# Mutating a minibinder against a Desulfobacter DUF2845 protein

The target, a DUF2845 domain-containing protein from uncultured Desulfobacter sp.: MRSYVNTYAFRCGDGKRNLASEGQHKYQILKDCGPPVSKEIVGVDESRGVYRIVEEWLYIINERGSKQMYLIKFDDKGIAVKIDWLGKQI

The starting 72-residue minibinder: MTEAERREIERILLEGYERFKRRSSIAAKMLRERIRLLRSGAFDPMSFEALERAAQRHLKTLEIVAEFEANQ

The two are predicted to dock like this:
């Protein structure tokens, strides 16, 4: 059984020269990867002191004839705190 | 946001859940989490109009997710 809990980065941009990764600000990711296929406001959980997810971006990245789908979750400071790999198409 | 307005947003999301639950496990899971956030009050500061637009946008995103999953 394959685990993808450690998917934290993906290549993007011209020639796949750039890397989208946790810890980057959403404006750096936008500049490096271009616009996502979807972005959404999720909400704010003020009951916790860890971090709060307020925005999610969906990317579909073409890699050598297959598409990869990633979801980036941003906190209220615009920092990518999680990148989930959701699957690939062939 | 009034209680009636919250129930209308909930209805939109639950209808979406019925639409996606047999098509995409990923989309269904994302919808369950969104409904949980609504019921927890996470969206209470938002106006009804903004939340209705956000709910409809979420359903469009889930269509993309469902189509992607179907083509795996």
């Amino acid at each position: 059984m394959r685990s993808y809990v450690n998917t934290y980065a993906f290549r993007c941009g011209d020639g796949k020269r750039n890397l989208a990764s946790e810890g980057q600000h959403k404006y750096q990711i936008l500049k490096d990867c271009g616009p996502p296929v979807s972005k959404e406001i999720v909400g704010v959980d003020e009951s916790r002191g860890v971090y709060r997810i307020v925005e999610e971006w969906l990317y579909i990245i073409n890699e050598r004839g297959s598409k990869q789908m990633y979801l980036i979750k941003f906190d209220d400071k615009g920092i990518a705190v999680k990148i989930d790999w959701l699957g690939k198409q062939i | 946001m009034t209680e009636a307005e919250r129930r209308e947003i909930e209805r939109i999301l639950l209808e979406g859940y019925e639409r996606f639950k047999r098509r995409s496990s990923i989309a269904a899971k994302m919808l369950r989490e969104r409904i949980r956030l609504l019921r927890s009050g996470a969206f209470d500061p938002m106006s009804f109009e903004a939340l209705e637009r956000a709910a409809q946008r979420h359903l469009k995103t889930l269509e993309i997710v469902a189509e992607f999953e179907a083509n795996q």

The site was a patch of target strands and adjoining loops. In the starting design, binder R34, H58 and T61 surrounded target E40, while binder F43 lay against target V42 and G43. Farther along helix 3, binder V65 and F68 met the area around target M69. All structures and binding effects here were computed, not measured.

## 1. F43Y/H58F/T61R

The mutations were F43→Y/H58→F/T61→R. Loop residue F43 had packed on target V42 and G43. In helix 3, H58 had hydrogen-bonded to target E40, and T61 to target S38 and E40.

The combination was predicted to reduce affinity. Y43 rested on target V42 and V44, and R61 kept a bond to target S38, salt-bridged to E40 and reached L58. F58 only grazed target E40. Losing the histidine's hydrogen bond may have hurt, but the effects could not be separated.

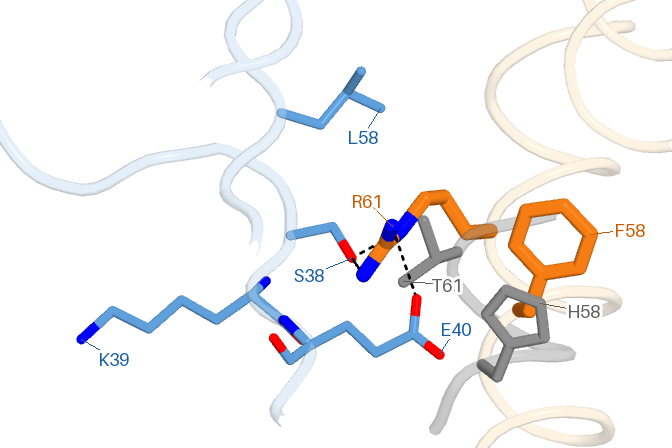
T61→R and H58→F near target S38, E40 and L58, with old side chains gray, new ones orange and target residues blue. Each close-up shows one of several predicted models, with close polar atoms joined by dashes; a bond that most other predictions lack is treated as absent in the text.

## 2. L37F/A42I/V65M

Next came L37→F/A42→I/V65→M. L37 in helix 2 had brushed target V42, loop residue A42 had brushed target G43 and V44, and V65 had packed on target M69.

Relative to the running best, the modelled interaction was much weaker. No reliable docking emerged. Each replacement was larger, so crowding was a possible cause.

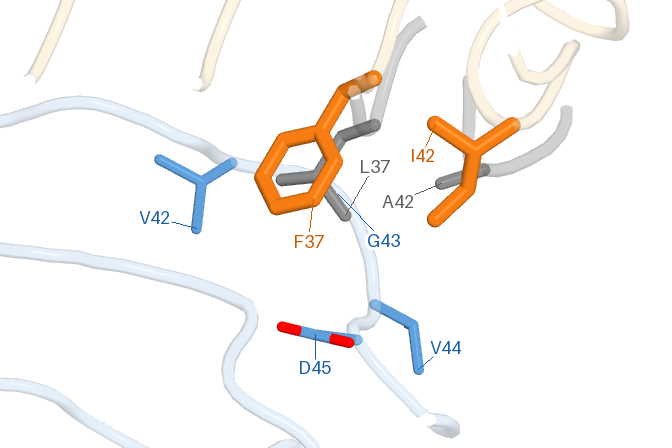
A42→I and L37→F beside target V42, G43, V44 and D45.

## 3. I64V/V65P/F68L

I64→V/V65→P/F68→L all fell in helix 3. I64 had lightly touched target V37, L58 and I60, and V65 had met target M69. F68 had spread across target I60, K67 to M69 and G87 to Q89, with a backbone hydrogen bond to Q89.

The binder's predicted hold was far weaker, and its position became uncertain. Proline lacks the amide hydrogen that a helix needs, making it the natural suspect, though it was not tested alone.

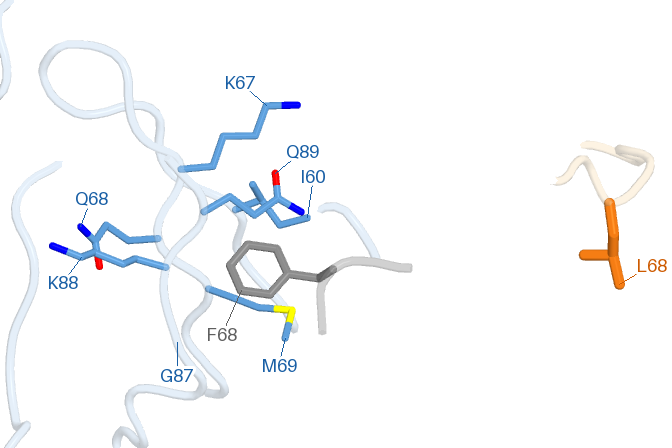
F68→L, laid onto the earlier design's pose, near target I60, K67, M69 and Q89.

## 4. R34S

R34→S replaced the helix 2 arginine that formed a salt bridge with target E40.

Computed affinity fell sharply, and the binder could not be placed with confidence. Serine is short and uncharged, so it probably could not stand in for arginine's long reach to the carboxylate.

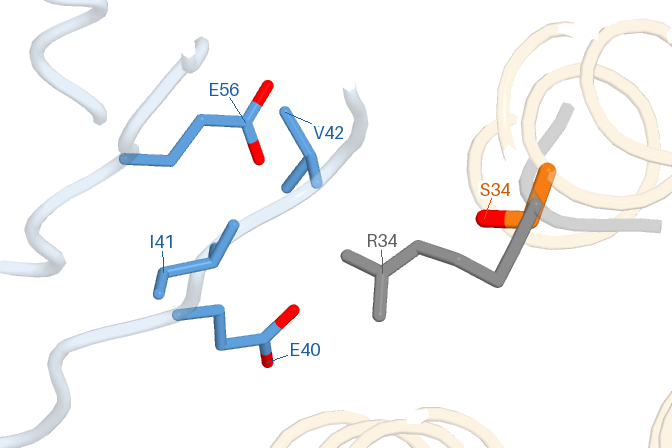
R34→S near target E40, I41, V42 and E56.

## 5. R34E/L37F/T61F

This variant carried R34→E/L37→F/T61→F. R34 had paired with target E40, L37 had skimmed target V42, and T61 had hydrogen-bonded to target S38 and E40.

The prediction was a large loss of affinity, with no dependable binding geometry. Glutamate would put like charge near target E40, and phenylalanine cannot make threonine's hydrogen bonds. Either could have contributed.

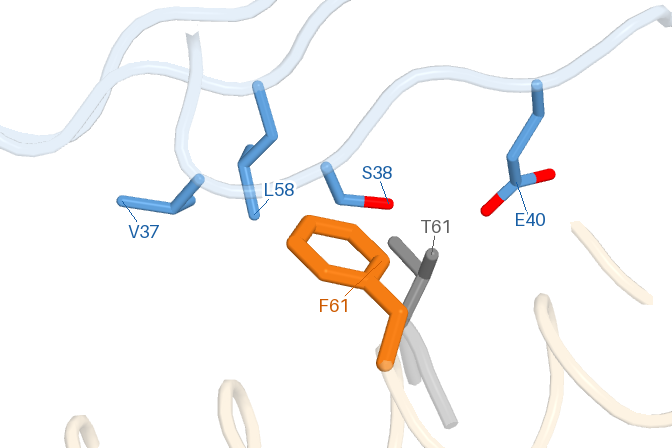
T61→F, laid onto the earlier design's pose, near target V37, S38, E40 and L58.

## 6. I26V/H58N/N71K

I26→V/H58→N/N71→K spanned helices 2 and 3. I26 had just reached target L86, H58 had bonded to and packed on target E40, and N71 had rested against target Q89.

The set was strongly affinity-reducing in the model, and the docking was unresolved. Asparagine can donate hydrogen bonds but is shorter than histidine, so it may have missed target E40. The other mutations could also have mattered.

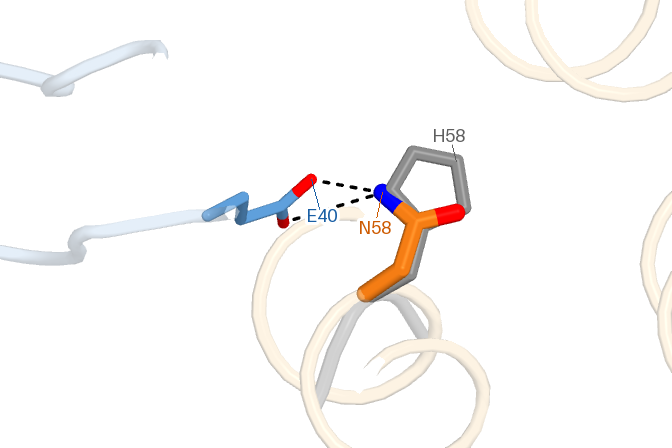
H58→N beside target E40.

## 7. R34D/E67D/F68Y

The mutations were R34→D/E67→D/F68→Y. R34 had supplied the salt bridge to target E40, E67 had grazed target Q89, and F68 had lain between the target's I60/M69 patch and its G87 to Q89 loop.

The predicted interaction was far weaker than the running best's, with no trustworthy arrangement of the chains. Removing R34 had already been damaging alone, so this said little about tyrosine at 68.

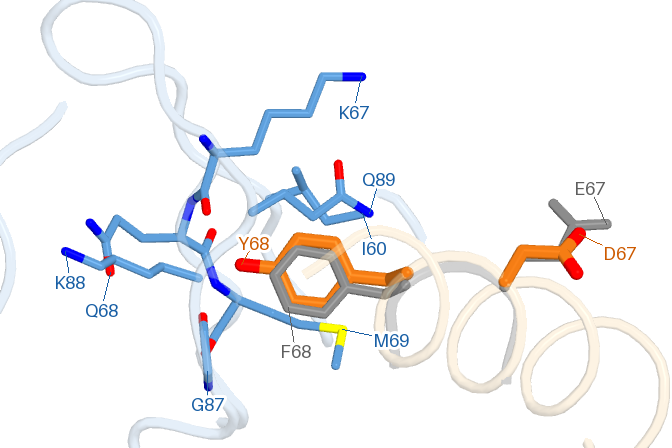
F68→Y and E67→D, laid onto the earlier design's pose, near target I60, M69 and Q89.

## 8. F68M

F68→M exchanged the ring that covered target I60, K67 to M69 and G87 to Q89 for a flexible thioether.

The modelled hold was stronger, and this became the running best. M68 kept to target I60, K67 and M69, and the binder shifted. Binder I26 gained packing on target G87, R57 on target E40 and V65 on target L58, while T61 stopped packing on target E40. A slimmer side chain may have let the binder settle more comfortably.

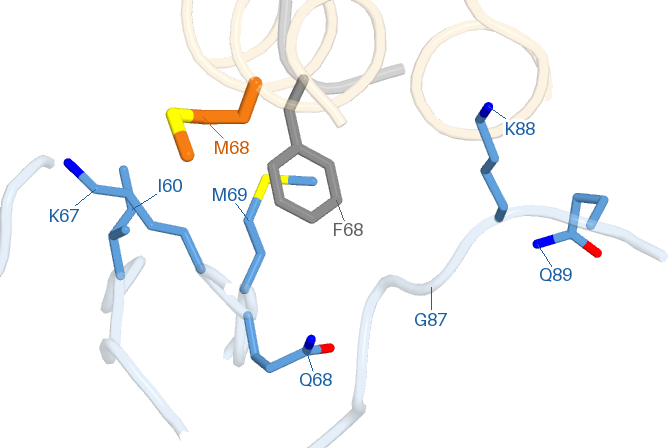
F68→M among target I60, K67, M69 and the G87 to Q89 loop.

## 9. I26L/V65I

I26→L/V65→I altered two hydrophobic contacts. I26 had packed on target L86 and G87, and V65 on target L58 and M69.

Predicted affinity was reduced. L26 kept target L86 but traded G87 for S3 and Y4, while I65 added target L86 to valine's partners. The contacts did not clearly explain the decline.

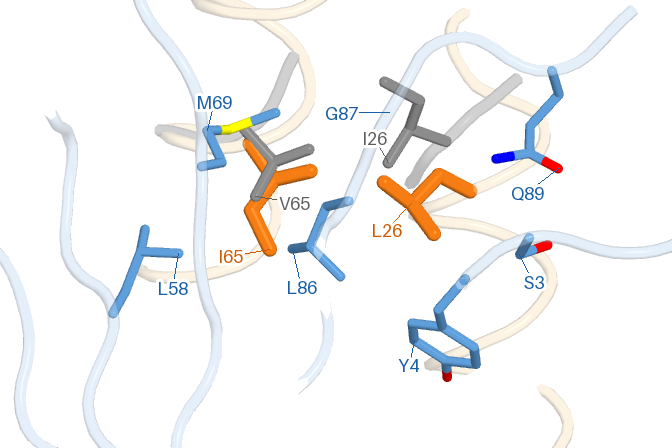
I26→L and V65→I near target Y4, L58, M69, L86 and G87.

## 10. E33Q/H58N/E69D

In E33→Q/H58→N/E69→D, helix 2 residue E33 had lacked a steady partner. H58 had bonded to target E40, and E69 in helix 3 had packed on target K88.

A large loss of affinity was computed, and the binder had no well-defined placement. H58→N had also appeared in variant 6, which strengthened the suspicion against it without isolating it.

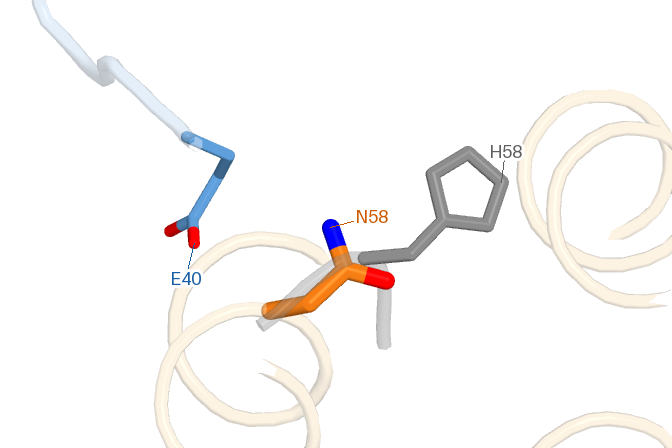
H58→N next to target E40.

## 11. E33Y

E33→Y put an aromatic ring at a helix 2 position that had made no lasting target contact.

The mutation was predicted to lower affinity. Y33 only brushed target D45, and binder E69 lost its packing on target K88. The ring apparently found little to bury itself against.

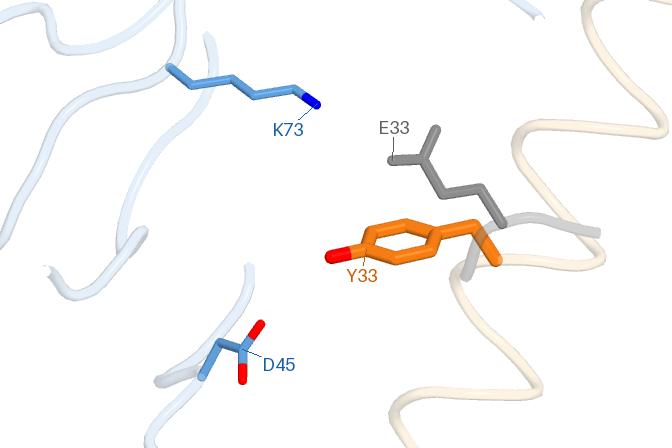
E33→Y near target D45 and K73.

## 12. F43Y/M68N

The mutations were F43→Y/M68→N. F43 had packed on target V42, and M68 on target I60, K67 and M69.

The pair made the modelled interaction stronger and was carried forward. Y43 lay on target G43. N68 still packed on target I60 and M69 and now hydrogen-bonded to the target K67 backbone. Binder Q72 gained a bond to target S66 and T61 regained packing on target E40, although E69 left target K88. An amide plausibly suited a spot offering both greasy side chains and exposed backbone, but Y43 may have shared the credit.

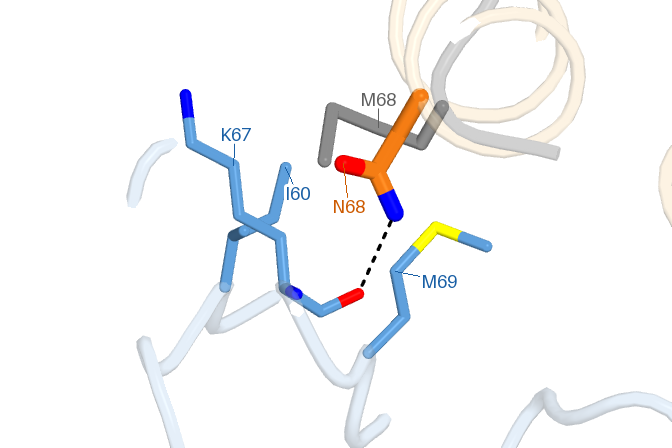
M68→N against target I60, K67 and M69.

## 13. H58F

H58→F, this time alone, replaced the histidine that bonded to and packed on target E40.

The predicted hold was much weaker. F58 had no steady partner, and binder R57 and T61 also lost their contacts with target E40. Binder E69 returned to target K88 without making up the difference. Histidine's polar ring seemed to support the surrounding network in a way a phenyl ring could not.

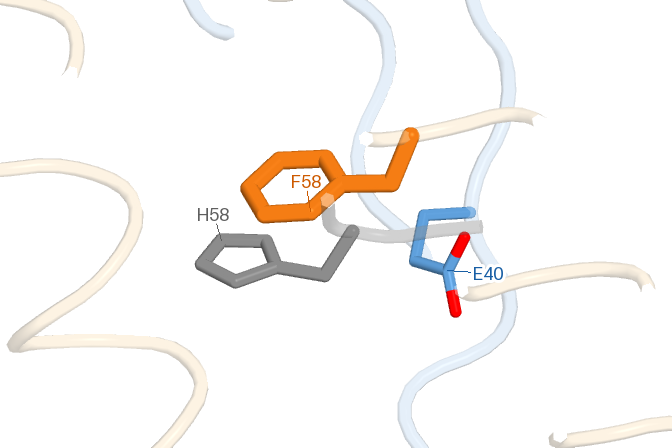
H58→F beside target E40.

## 14. K29R/S40N/M46D

Next was K29→R/S40→N/M46→D. Binder K29 and S40, both in helix 2, had made no stable target contacts, while loop residue M46 had packed on target G43.

Computed affinity improved, giving a new running best. R29 hydrogen-bonded to the target G87 backbone and packed on Q89, N40 remained unengaged, and D46 grazed target V44.

The binder also shifted. Its I26 reached target M69, D44 formed a backbone-to-backbone bond with target V42, and P45 packed on that valine. Binder Y43 left target G43, and T61 lost its bond to target E40. Both the arginine's reach and the reseated loop could have helped.

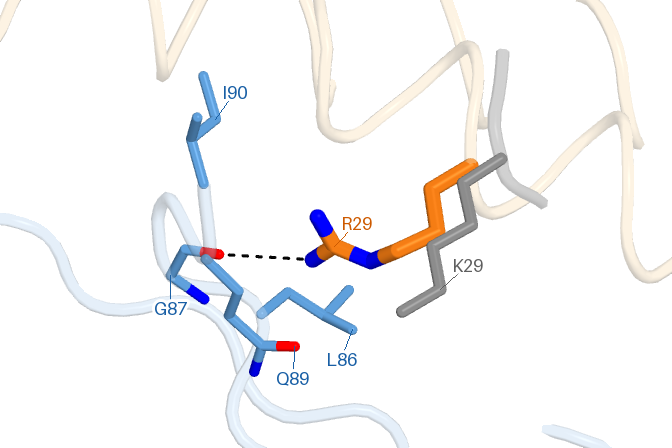
K29→R near target L86, G87, Q89 and I90.

## 15. D46E

D46→E lengthened the loop aspartate that had lightly touched target V44.

The predicted outcome was a loss of affinity. E46 found no steady partner, and binder D44 and P45 both let go of target V42, although T61 recovered its bond to target E40. With charge unchanged, the shorter side chain probably mattered by shaping the loop.

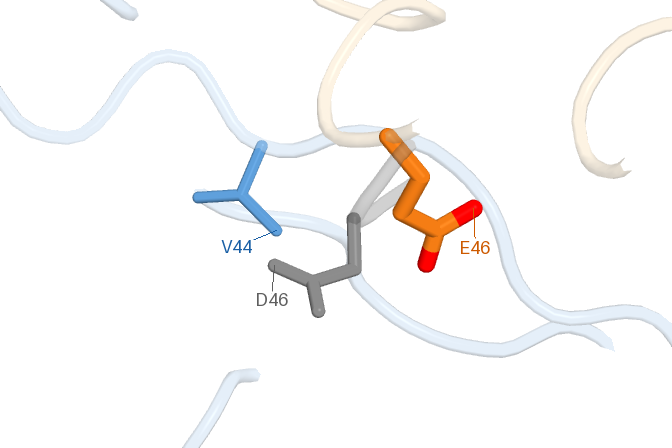
D46→E near target V44.

## 16. T61R

T61→R replaced the threonine that hydrogen-bonded to target S38 and packed on target S38 and E40.

The mutation was strongly affinity-reducing in the model. Yet R61 salt-bridged to target E40 and E56, bonded to target S38 and the E56 backbone, and packed on target L58. Binder P45 lost target V42. These contacts hardly explained so large a drop, though arginine may have been too bulky for the gap.

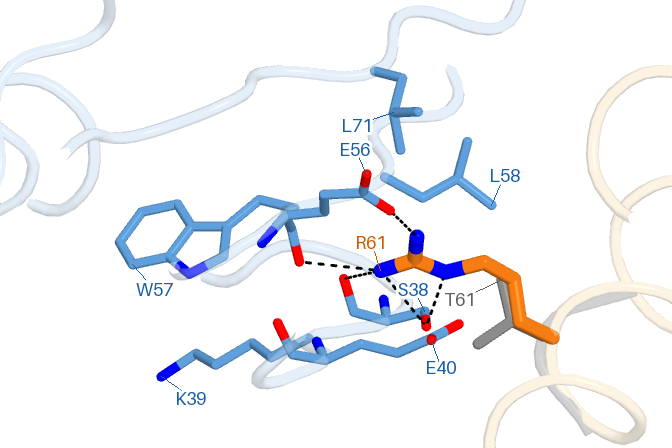
T61→R among target S38, E40, E56 and L58.

## 17. V65Y

V65→Y changed the helix 3 valine that packed on target L58 and M69.

The predicted interaction was far weaker than the running best's, and no credible docking remained. Tyrosine probably overfilled the space, consistent with the poorer results for variants carrying methionine or isoleucine there.

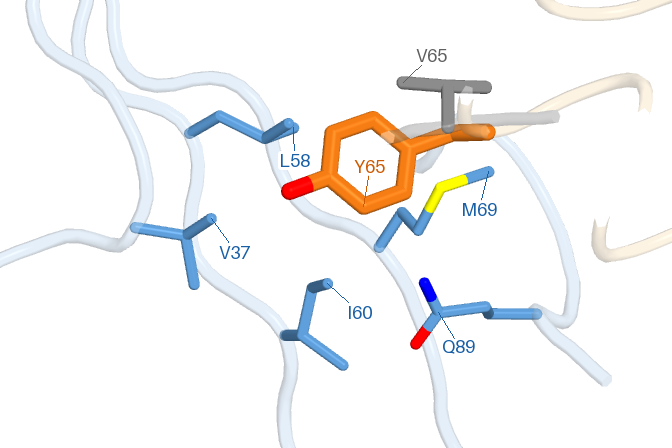
V65→Y near target V37, L58, I60 and M69.

## The best design

The best overall was variant 14, carrying K29→R/S40→N/F43→Y/M46→D/F68→N relative to the start. It was predicted to bind far better than the starting design, with a confidently modelled interface.

Its sequence: MTEAERREIERILLEGYERFKRRSSIAARMLRERIRLLRNGAYDPDSFEALERAAQRHLKTLEIVAENEANQ

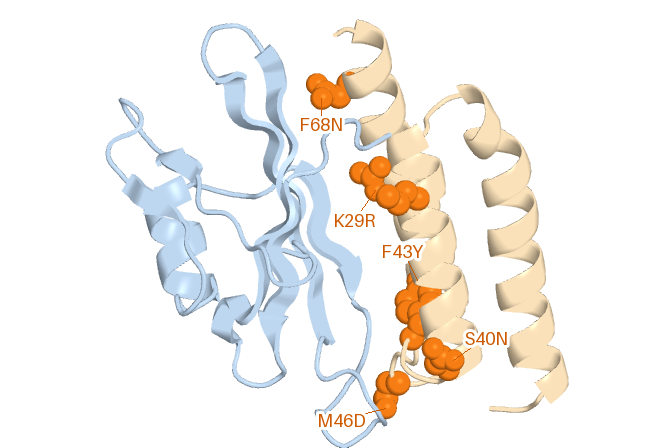
The whole final complex, with the target pale blue, the binder pale orange and side chains that differ from the start as orange spheres.

## What this target wants from a binder

The predictions favored a polar cluster around target E40. Binder R34 supplied a long, positive side chain that salt-bridged to target E40 and E56 in the final model, H58 a hydrogen-bonding ring, and T61 a compact hydroxyl-bearing partner for target S38.

Next to that cluster, they favored modest hydrophobic side chains: binder V65 on target L58 and M69, and I26 and M30 on target L86. At binder 68, methionine beat phenylalanine, and asparagine, introduced with Y43, did better still while bonding to the target K67 backbone.

At the edges, the favored design reached the target G87 backbone with R29 and target S66 with Q72. Its Y43, D44 and P45 gripped target V42, with D44 also salt-bridging to target R48 and aspartate preferred over glutamate at binder 46.

The predictions argued against removing the binder's positive charge at 34, losing the histidine at 58, or adding bulk at 61 or 65. Extra contacts alone were a poor guide, as R61 gained salt bridges while predicted affinity fell sharply.